# Mutating a minibinder against a DUF3870 domain protein

The target is a DUF3870 domain-containing protein from Eubacteriales.

Target sequence: MIRSASQRAKGAGGYMSDFPSGAICVVGLAKVANQNPIHSVHRALAGSFIVDPSSGLVYDVQFDTVCQITSDFLASLLIGLSLHTDLEEMISRVQSRYFGDSRRAITVILRDVAARLRECQGGGYN

Starting binder: SEEYVLELDKEEVLKYLGDYIDEEDKKMLKKLSNGKQKLKLYLFPEEDEVTVLVSYKFGGETVRFNMFIPYKQFEKLMKENKKKVIKILN

Co-folded model of the target and the binder:
């Protein structure tokens, strides 16, 4: 009997309507480098983060990578860390454990979301 | 992890960074009226290059894009804009 990876990974059901009432969604964007062999045009990569704005705690994250397993793996590196205090650790994990052409774009997304979250706290963003 | 924040107008962005901005983003940026606003730049020196995020307003919307520049260009930008640069300590 083989259980699907999604059933095992998602069996707790904690990614749906269970987010604390103060959670926000922050979306980061980055273009993939010119040397990406998949496309002749820069493709934007997006990452949607569900976070506590005060603590920066990441409740969930999803990237629009080609393969869902890639997004799930990246999420496993980031969930439970803080965009306010753990950004260097997040980047280090990605750089040491993810070896795709979008690795540089993921790092940019992390920096973009962290800066965006800081600006939301300051009231000056947008 | 070092972060720098700098505000430049469109002409200054194109002068310092134009060669590193992809053509689609540059075309969009050139639609902005000259001298109408300061664009916000976030600069992050990395191991081999510097990541630059740019944010500005166009048509009531925030437009954001990224680029990567060599350290030599980053050092020139910082030196020539020293009084306008804010360093963020993280």
């Amino acid at each position: 009997m083989i259980r699907s990876a999604s059933q095992r990974a998602k069996g707790a059901g904690g990614y749906m309507s269970d987010f604390p009432s103060g959670a926000i969604c922050v979306v980061g964007l980055a273009k993939v480098a010119n040397q990406n062999p998949i496309h002749s045009v820069h493709r934007a990569l997006a990452g949607s983060f569900i976070v506590d704005p005060s603590s920066g705690l990441v409740y969930d994250v999803q990237f629009d990578t080609v393969c869902q397993i890639t997004s799930d793996f990246l999420a496993s590196l980031l969930i439970g860390l803080s965009l306010h205090t753990d950004l260097e650790e997040m980047i280090s994990r990605v750089q040491s454990r993810y070896f795709g052409d979008s690795r540089r774009a993921i790092t940019v997304i992390l920096r973009d979301v962290a800066a965006r979250l800081r600006e939301c706290q300051g009231g000056g963003y947008n | 992890s070092e972060e720098y924040v700098l505000e430049l107008d469109k002409e200054e962005v194109l002068k310092y960074l134009g060669d590193y901005i992809d053509e689609e983003d540059k075309k969009m940026l050139k639609k902005l009226s000259n001298g109408k606003q300061k664009l916000k730049l976030y600069l992050f020196p990395e191991e081999d290059e510097v990541t630059v995020l740019v944010s500005y307003k166009f048509g009531g919307e925030t437009v954001r894009f990224n680029m990567f520049i060599p350290y030599k260009q980053f050092e020139k930008l910082m030196k020539e804009n020293k009084k306008k640069v804010i360093k963020i300590l993280n």

All structures and outcomes here are computed predictions, and none has been confirmed by experiment.

1. The starting binder is our first template, the design each mutant is compared with. Say we introduce K40R/F44Y on its second strand, where Lys40 forms a salt bridge with target Glu119 and Phe44 rests against target Arg111. Is the prediction a gain, a loss or no real change in binding? A gain, and this mutant becomes the template. Tyr44 stays against Arg111, while Arg40 only grazes Glu119 and target Tyr125. Binder Val5 and Ile88 now meet Tyr125, which may help, but neither mutation can be credited alone.

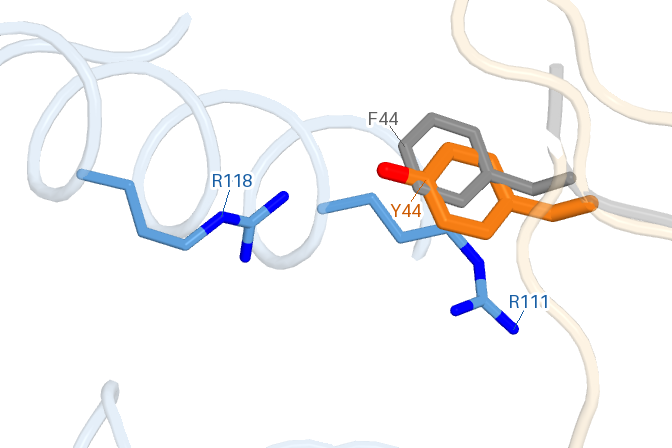
F44Y beside target Arg111 and Arg118, with the old side chain gray, the new one orange and target residues blue. In every panel, a dashed line is a polar contact in that particular model; some don't hold up in repeat predictions, and the text doesn't count them.

2. Binder Arg40 lightly brushes target Glu119 and Tyr125. What is the expected affinity change for R40L? A decrease. Leu40 keeps only a faint contact with Tyr125. A positive charge near Glu119 may be useful even without a steady salt bridge.

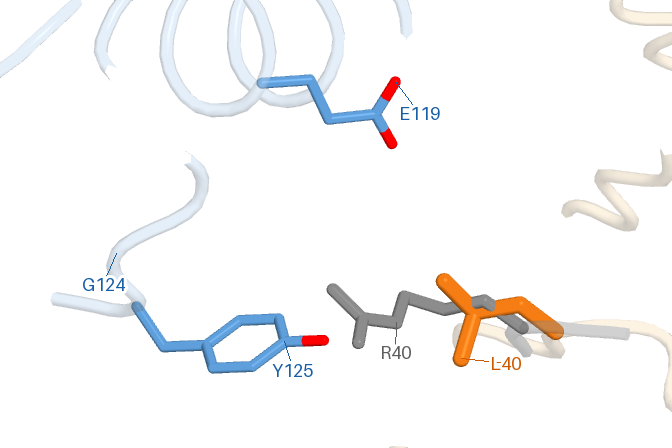
R40L with target Glu119, Gly124 and Tyr125.

3. Binder Asp25, in a helix, pairs with target Lys31, and Ile88, on the last strand, lies against target Tyr125. Would the binder be predicted to bind better or worse after D25A/I88L? Neither, it should be similar, so the template stays. Leu88 preserves the hydrophobic contact, while Ala25 loses the salt bridge. That pairing may be dispensable because other acidic binder residues lie near Lys31.

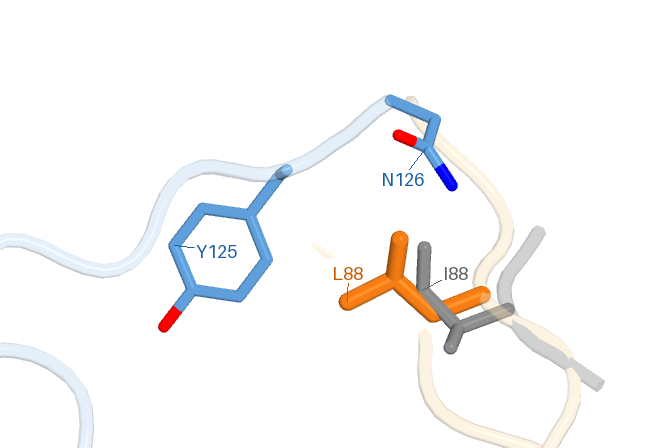
I88L with target Tyr125 and Asn126.

4. Suppose we make E24K/Y42M. Binder Glu24 pairs with target Lys31, while Tyr42 touches target Ala115 and Tyr125 and hydrogen-bonds to Glu119. Is modelled binding gained, lost or much the same? Much the same, and neither mutation is kept. Both new residues lack steady target contacts, and the binder shifts. Its first strand loses contacts, but its Asp22 and Glu23 reach target Gln35 and its Arg64 pairs with Glu119, possibly compensating.

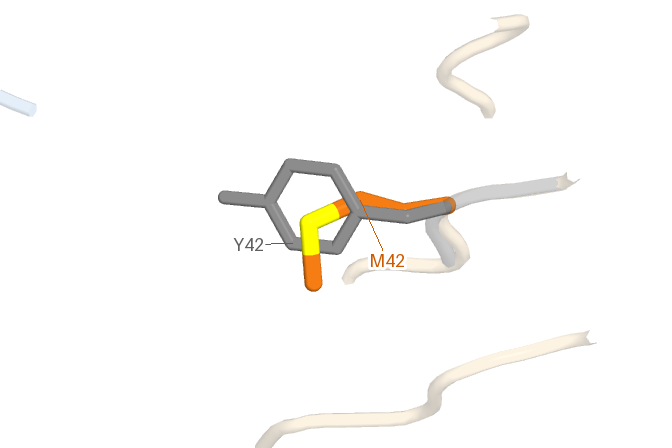
Y42M, with the old binder laid onto the new pose and no target residue near enough to draw.

5. Binder Phe68, on the fourth strand, nestles against target Val32, Arg104 and Val108, while Ile86 just reaches target Asn126. How should F68Q/I86Y change the predicted affinity? It falls. Gln68 retains only Arg104, Tyr86 has no steady partner, and binder Asn66 loses its hydrogen bond to the backbone of target Lys31. Uncovering the valines is a likely cost, although the mutations are not separated.

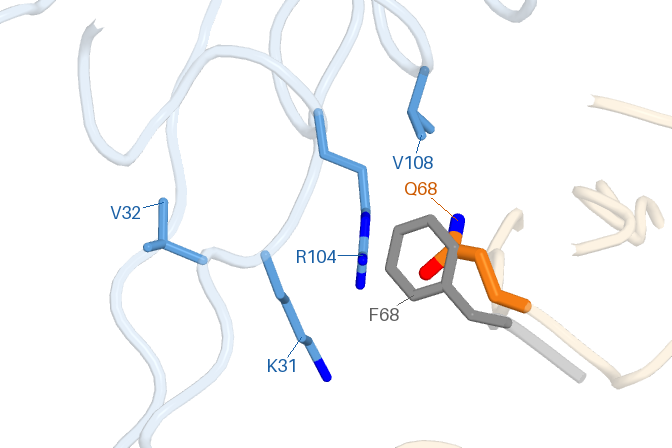
F68Q with target Lys31, Val32, Arg104 and Val108.

6. E3Y/F68D replaces the same phenylalanine along with binder Glu3, which pairs with target Arg118. Is binding expected to be better or worse? Far worse. Tyr3 hydrogen-bonds to Arg118 and Asp68 forms a salt bridge with target Arg104, but the valine contacts are gone. Both mutants at position 68 suggest that a polar group substitutes poorly for the ring, though the change at position 3 may contribute here.

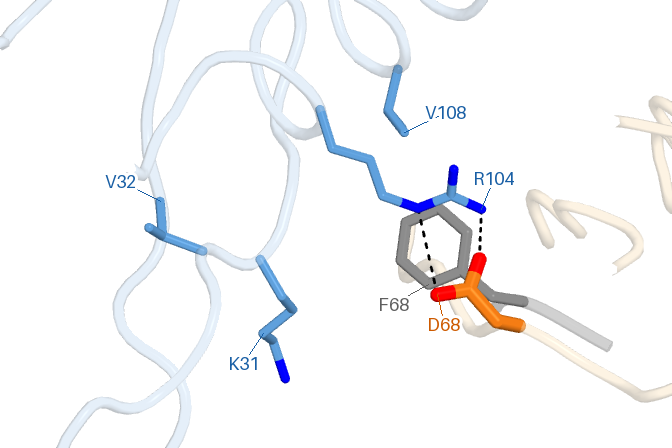
F68D with target Lys31, Val32, Arg104 and Val108.

7. Say we introduce Y44T/R64Y. Binder Tyr44 leans on target Arg111. Binder Arg64, on the fourth strand, hydrogen-bonds to the backbone of target Val27, pairs with Asp112 and lies against the like-charged Arg116. Gain, loss or no real change in predicted binding? A large loss. The mutant has no reliably modelled placement, so its contacts cannot be read. Tyrosine lacks arginine's charge and threonine lacks a ring's broad face, and either could matter.

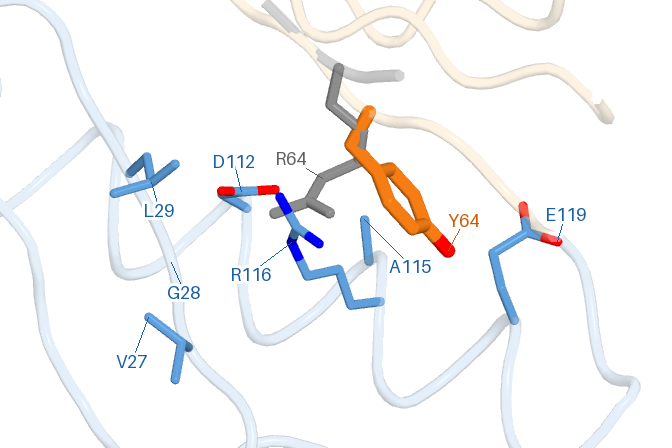
R64Y with target residues including Val27, Asp112 and Arg116.

8. Binder Glu49, on the third strand, forms a salt bridge with target Arg104. What affinity change is expected for E49D? An increase, and the mutation joins K40R/F44Y in the template. Asp49 keeps the salt bridge, and binder Thr51 gains a hydrogen bond to Arg104. The shorter acid may hold the arginine where both residues can reach it.

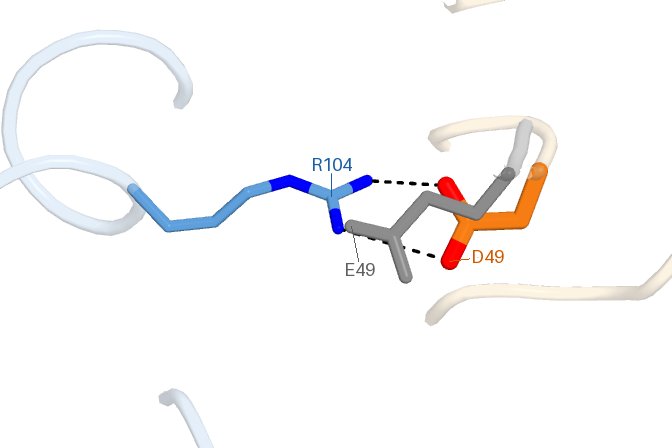
E49D with target Arg104.

9. Binder Glu3 pairs with target Arg118, and Arg40 skims target Glu119, Gly124 and Tyr125. Would modelled binding be better or worse after E3Q/R40I? Worse. Gln3 has no steady contact. Ile40 settles against Tyr125, which loses binder Tyr42 but gains a hydrogen bond from binder Glu7, and binder Glu24 pairs with target Lys31. As with R40L, removing the positive charge may hurt, but so may losing the Glu3 salt bridge.

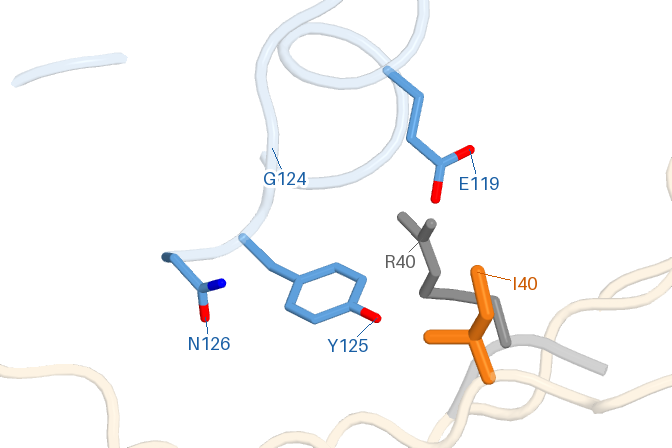
R40I with target Glu119, Gly124, Tyr125 and Asn126.

10. Suppose we make E46D in a binder loop, where Glu46 pairs with target Arg111. Does predicted binding gain, lose or hold steady? It holds steady, and the template is unchanged. Asp46 pairs with both Arg111 and target Arg104, but binder Thr51 loses its bond to Arg104 and binder Ser1 stops resting on target Glu88. These changes may cancel out.

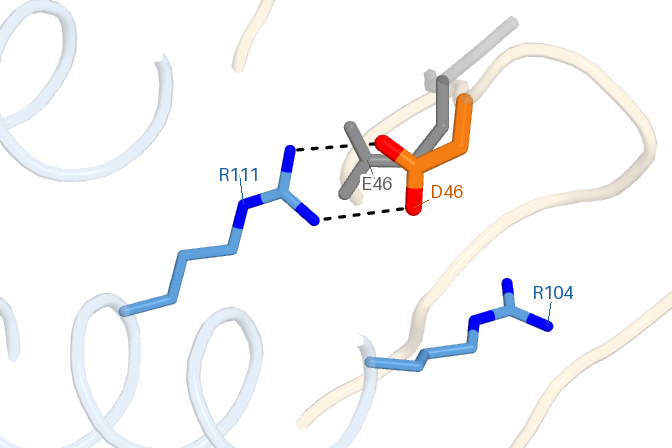
E46D with target Arg104 and Arg111.

11. Binder Leu53, on the third strand, sits against target Arg111 and Asp112. What is the expected affinity change for L53R? A decrease. Arg53 touches target Val108 and Arg111 without forming a salt bridge to Asp112. Binder Phe68 and Asn90 pick up contacts, but Glu3 loses target Arg118 and Tyr42 loses target Ala115. A long, positive side chain probably fits poorly beside Arg111.

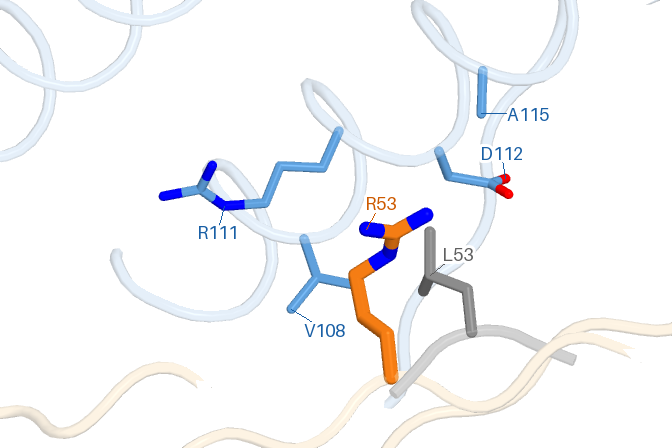
L53R with target Val108, Arg111, Asp112 and Ala115.

12. Binder Leu6, on the first strand, has no steady target contact. Is the binder predicted to do better or worse after L6V? Neither, so Leu6 stays. Val6 also remains clear of the target. Binder Phe68 slips off target Val32, apparently at little cost.

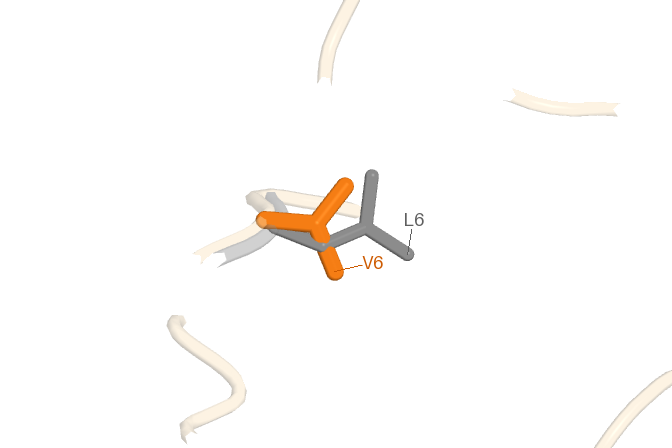
L6V, with no target residue close enough to draw.

13. Say we introduce S33K at a binder loop position that makes no lasting contact with the target. Gain, loss or no real change in computed binding? No real change, and it is not carried forward. Lys33 finds no partner either, which probably explains the result, although binder Tyr42 loses touch with target Tyr125.

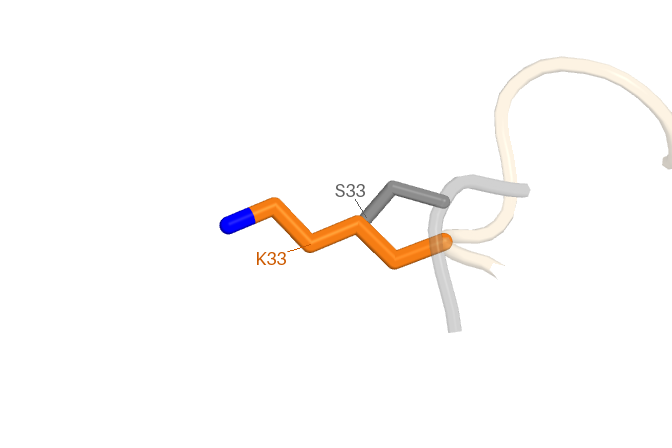
S33K, with no target residue within drawing range.

14. Binder Arg64 bonds to the backbone of target Val27 and pairs with Asp112, close to the positive Arg116. What affinity change is predicted for R64E? A large decrease. Glu64 forms a salt bridge with Arg116, but it loses the backbone bond and puts a negative charge beside Asp112. Binder Val5 also leaves target Tyr125. Satisfying Val27 and Asp112 seems to matter more than complementing Arg116.

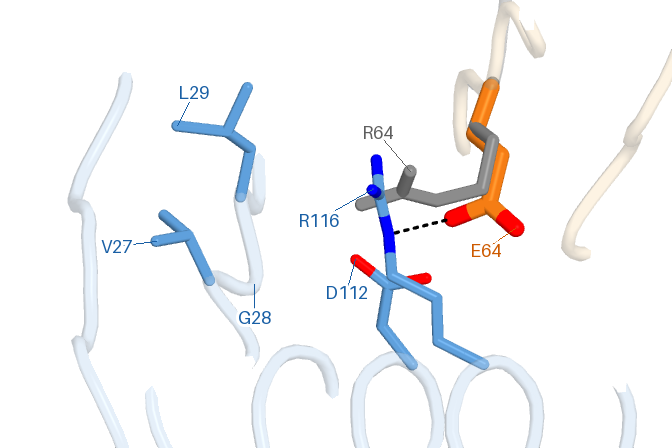
R64E with target Val27, Gly28, Leu29, Asp112 and Arg116.

15. Neither binder Leu6 nor Tyr71, in the third helix, steadily touches the target. Would predicted binding be better or worse after L6V/Y71H? It should be similar, and the template stands. Both replacements stay out of the interface. Binder Arg40 gains a salt bridge with target Glu119 while Tyr42 loses target Tyr125, with no evident net effect.

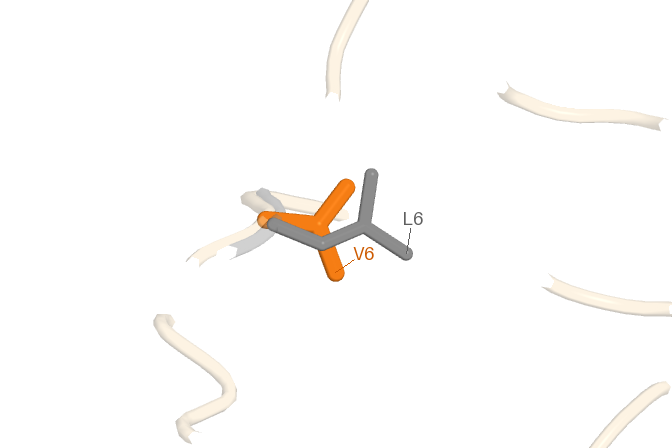
L6V, with no target residue near enough to show.

16. Suppose we make D9K/E46D in the binder's loops, where Asp9 has no steady partner and Glu46 pairs with target Arg111. Is the forecast a gain, a loss or no real change? No real change, so neither is kept. Lys9 stays clear of the target. Asp46 again reaches target Arg104 as well as Arg111 while binder Thr51 lets go of Arg104, suggesting the same trade as with E46D alone.

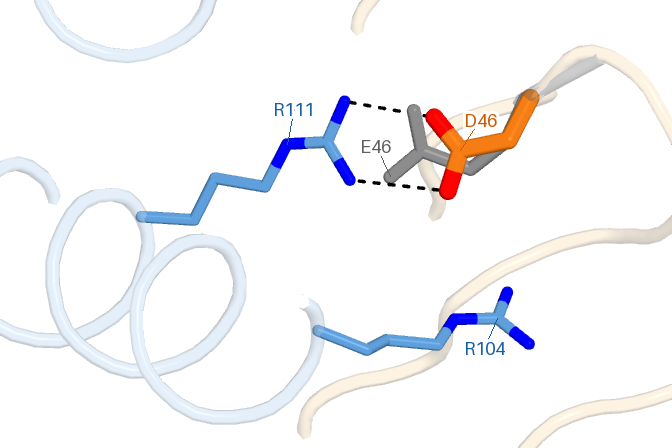
E46D with target Arg104 and Arg111.

17. Binder Tyr44 rests against target Arg111, and Asp49 pairs with target Arg104. What is the expected affinity change for Y44F/D49V? A large decrease. Phe44 keeps its contact, but Val49 touches target Ile38 instead of Arg104. Binder Asp48 takes over the salt bridge, yet Thr51 loses its hydrogen bond, and Tyr42 and Phe68 lose contacts too. Removing Asp49 is the likelier cause, though the missing tyrosine hydroxyl may contribute.

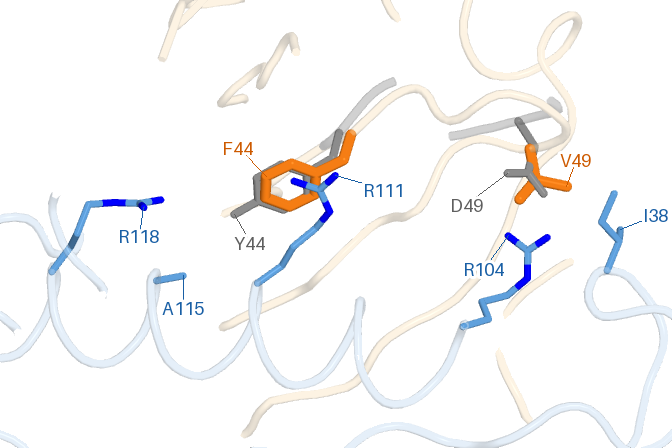
Y44F/D49V with target Ile38, Arg104, Arg111, Ala115 and Arg118.

The best design is mutant 8, which carries K40R/F44Y/E49D. It is predicted to bind far better than the starting binder, with a confidently modelled interface.

Final binder: SEEYVLELDKEEVLKYLGDYIDEEDKKMLKKLSNGKQKLRLYLYPEEDDVTVLVSYKFGGETVRFNMFIPYKQFEKLMKENKKKVIKILN

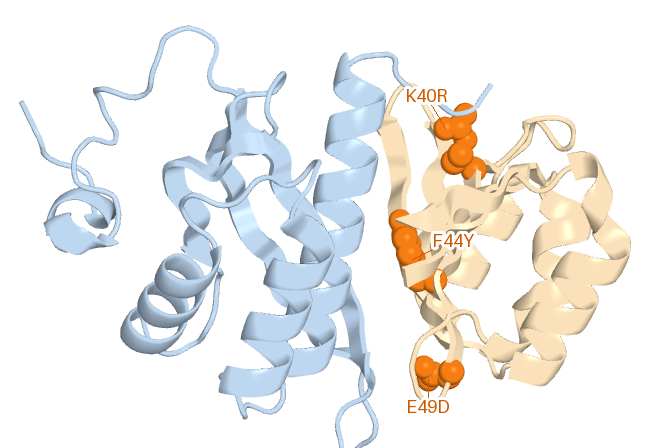
The final complex, with the target pale blue, the binder pale orange and side chains that differ from the start as orange spheres.

The predictions favor a binder whose strands cover the target's helical face from Arg104 to Glu119. The clearest preferences are arginine at binder position 64, serving target Asp112 and the Val27 backbone, and aspartate at 49, joining binder Thr51 in holding target Arg104. Leucine is favored over arginine at 53, and arginine over leucine at 40.

Evidence from combined mutations also points to phenylalanine at binder position 68 over target Val108, an aromatic ring at 44 against target Arg111, and perhaps glutamate at 3 for target Arg118. Either acid serves at 46, and the binder's salt bridges to target Lys31 appear individually expendable.

The predictions argue against reversing the charge at 64, removing the acid at 49, or putting polar or charged side chains in place of Leu53 and Phe68. Even on this arginine-rich target, a new salt bridge is not expected to make up for lost hydrophobic contact or a lost backbone hydrogen bond.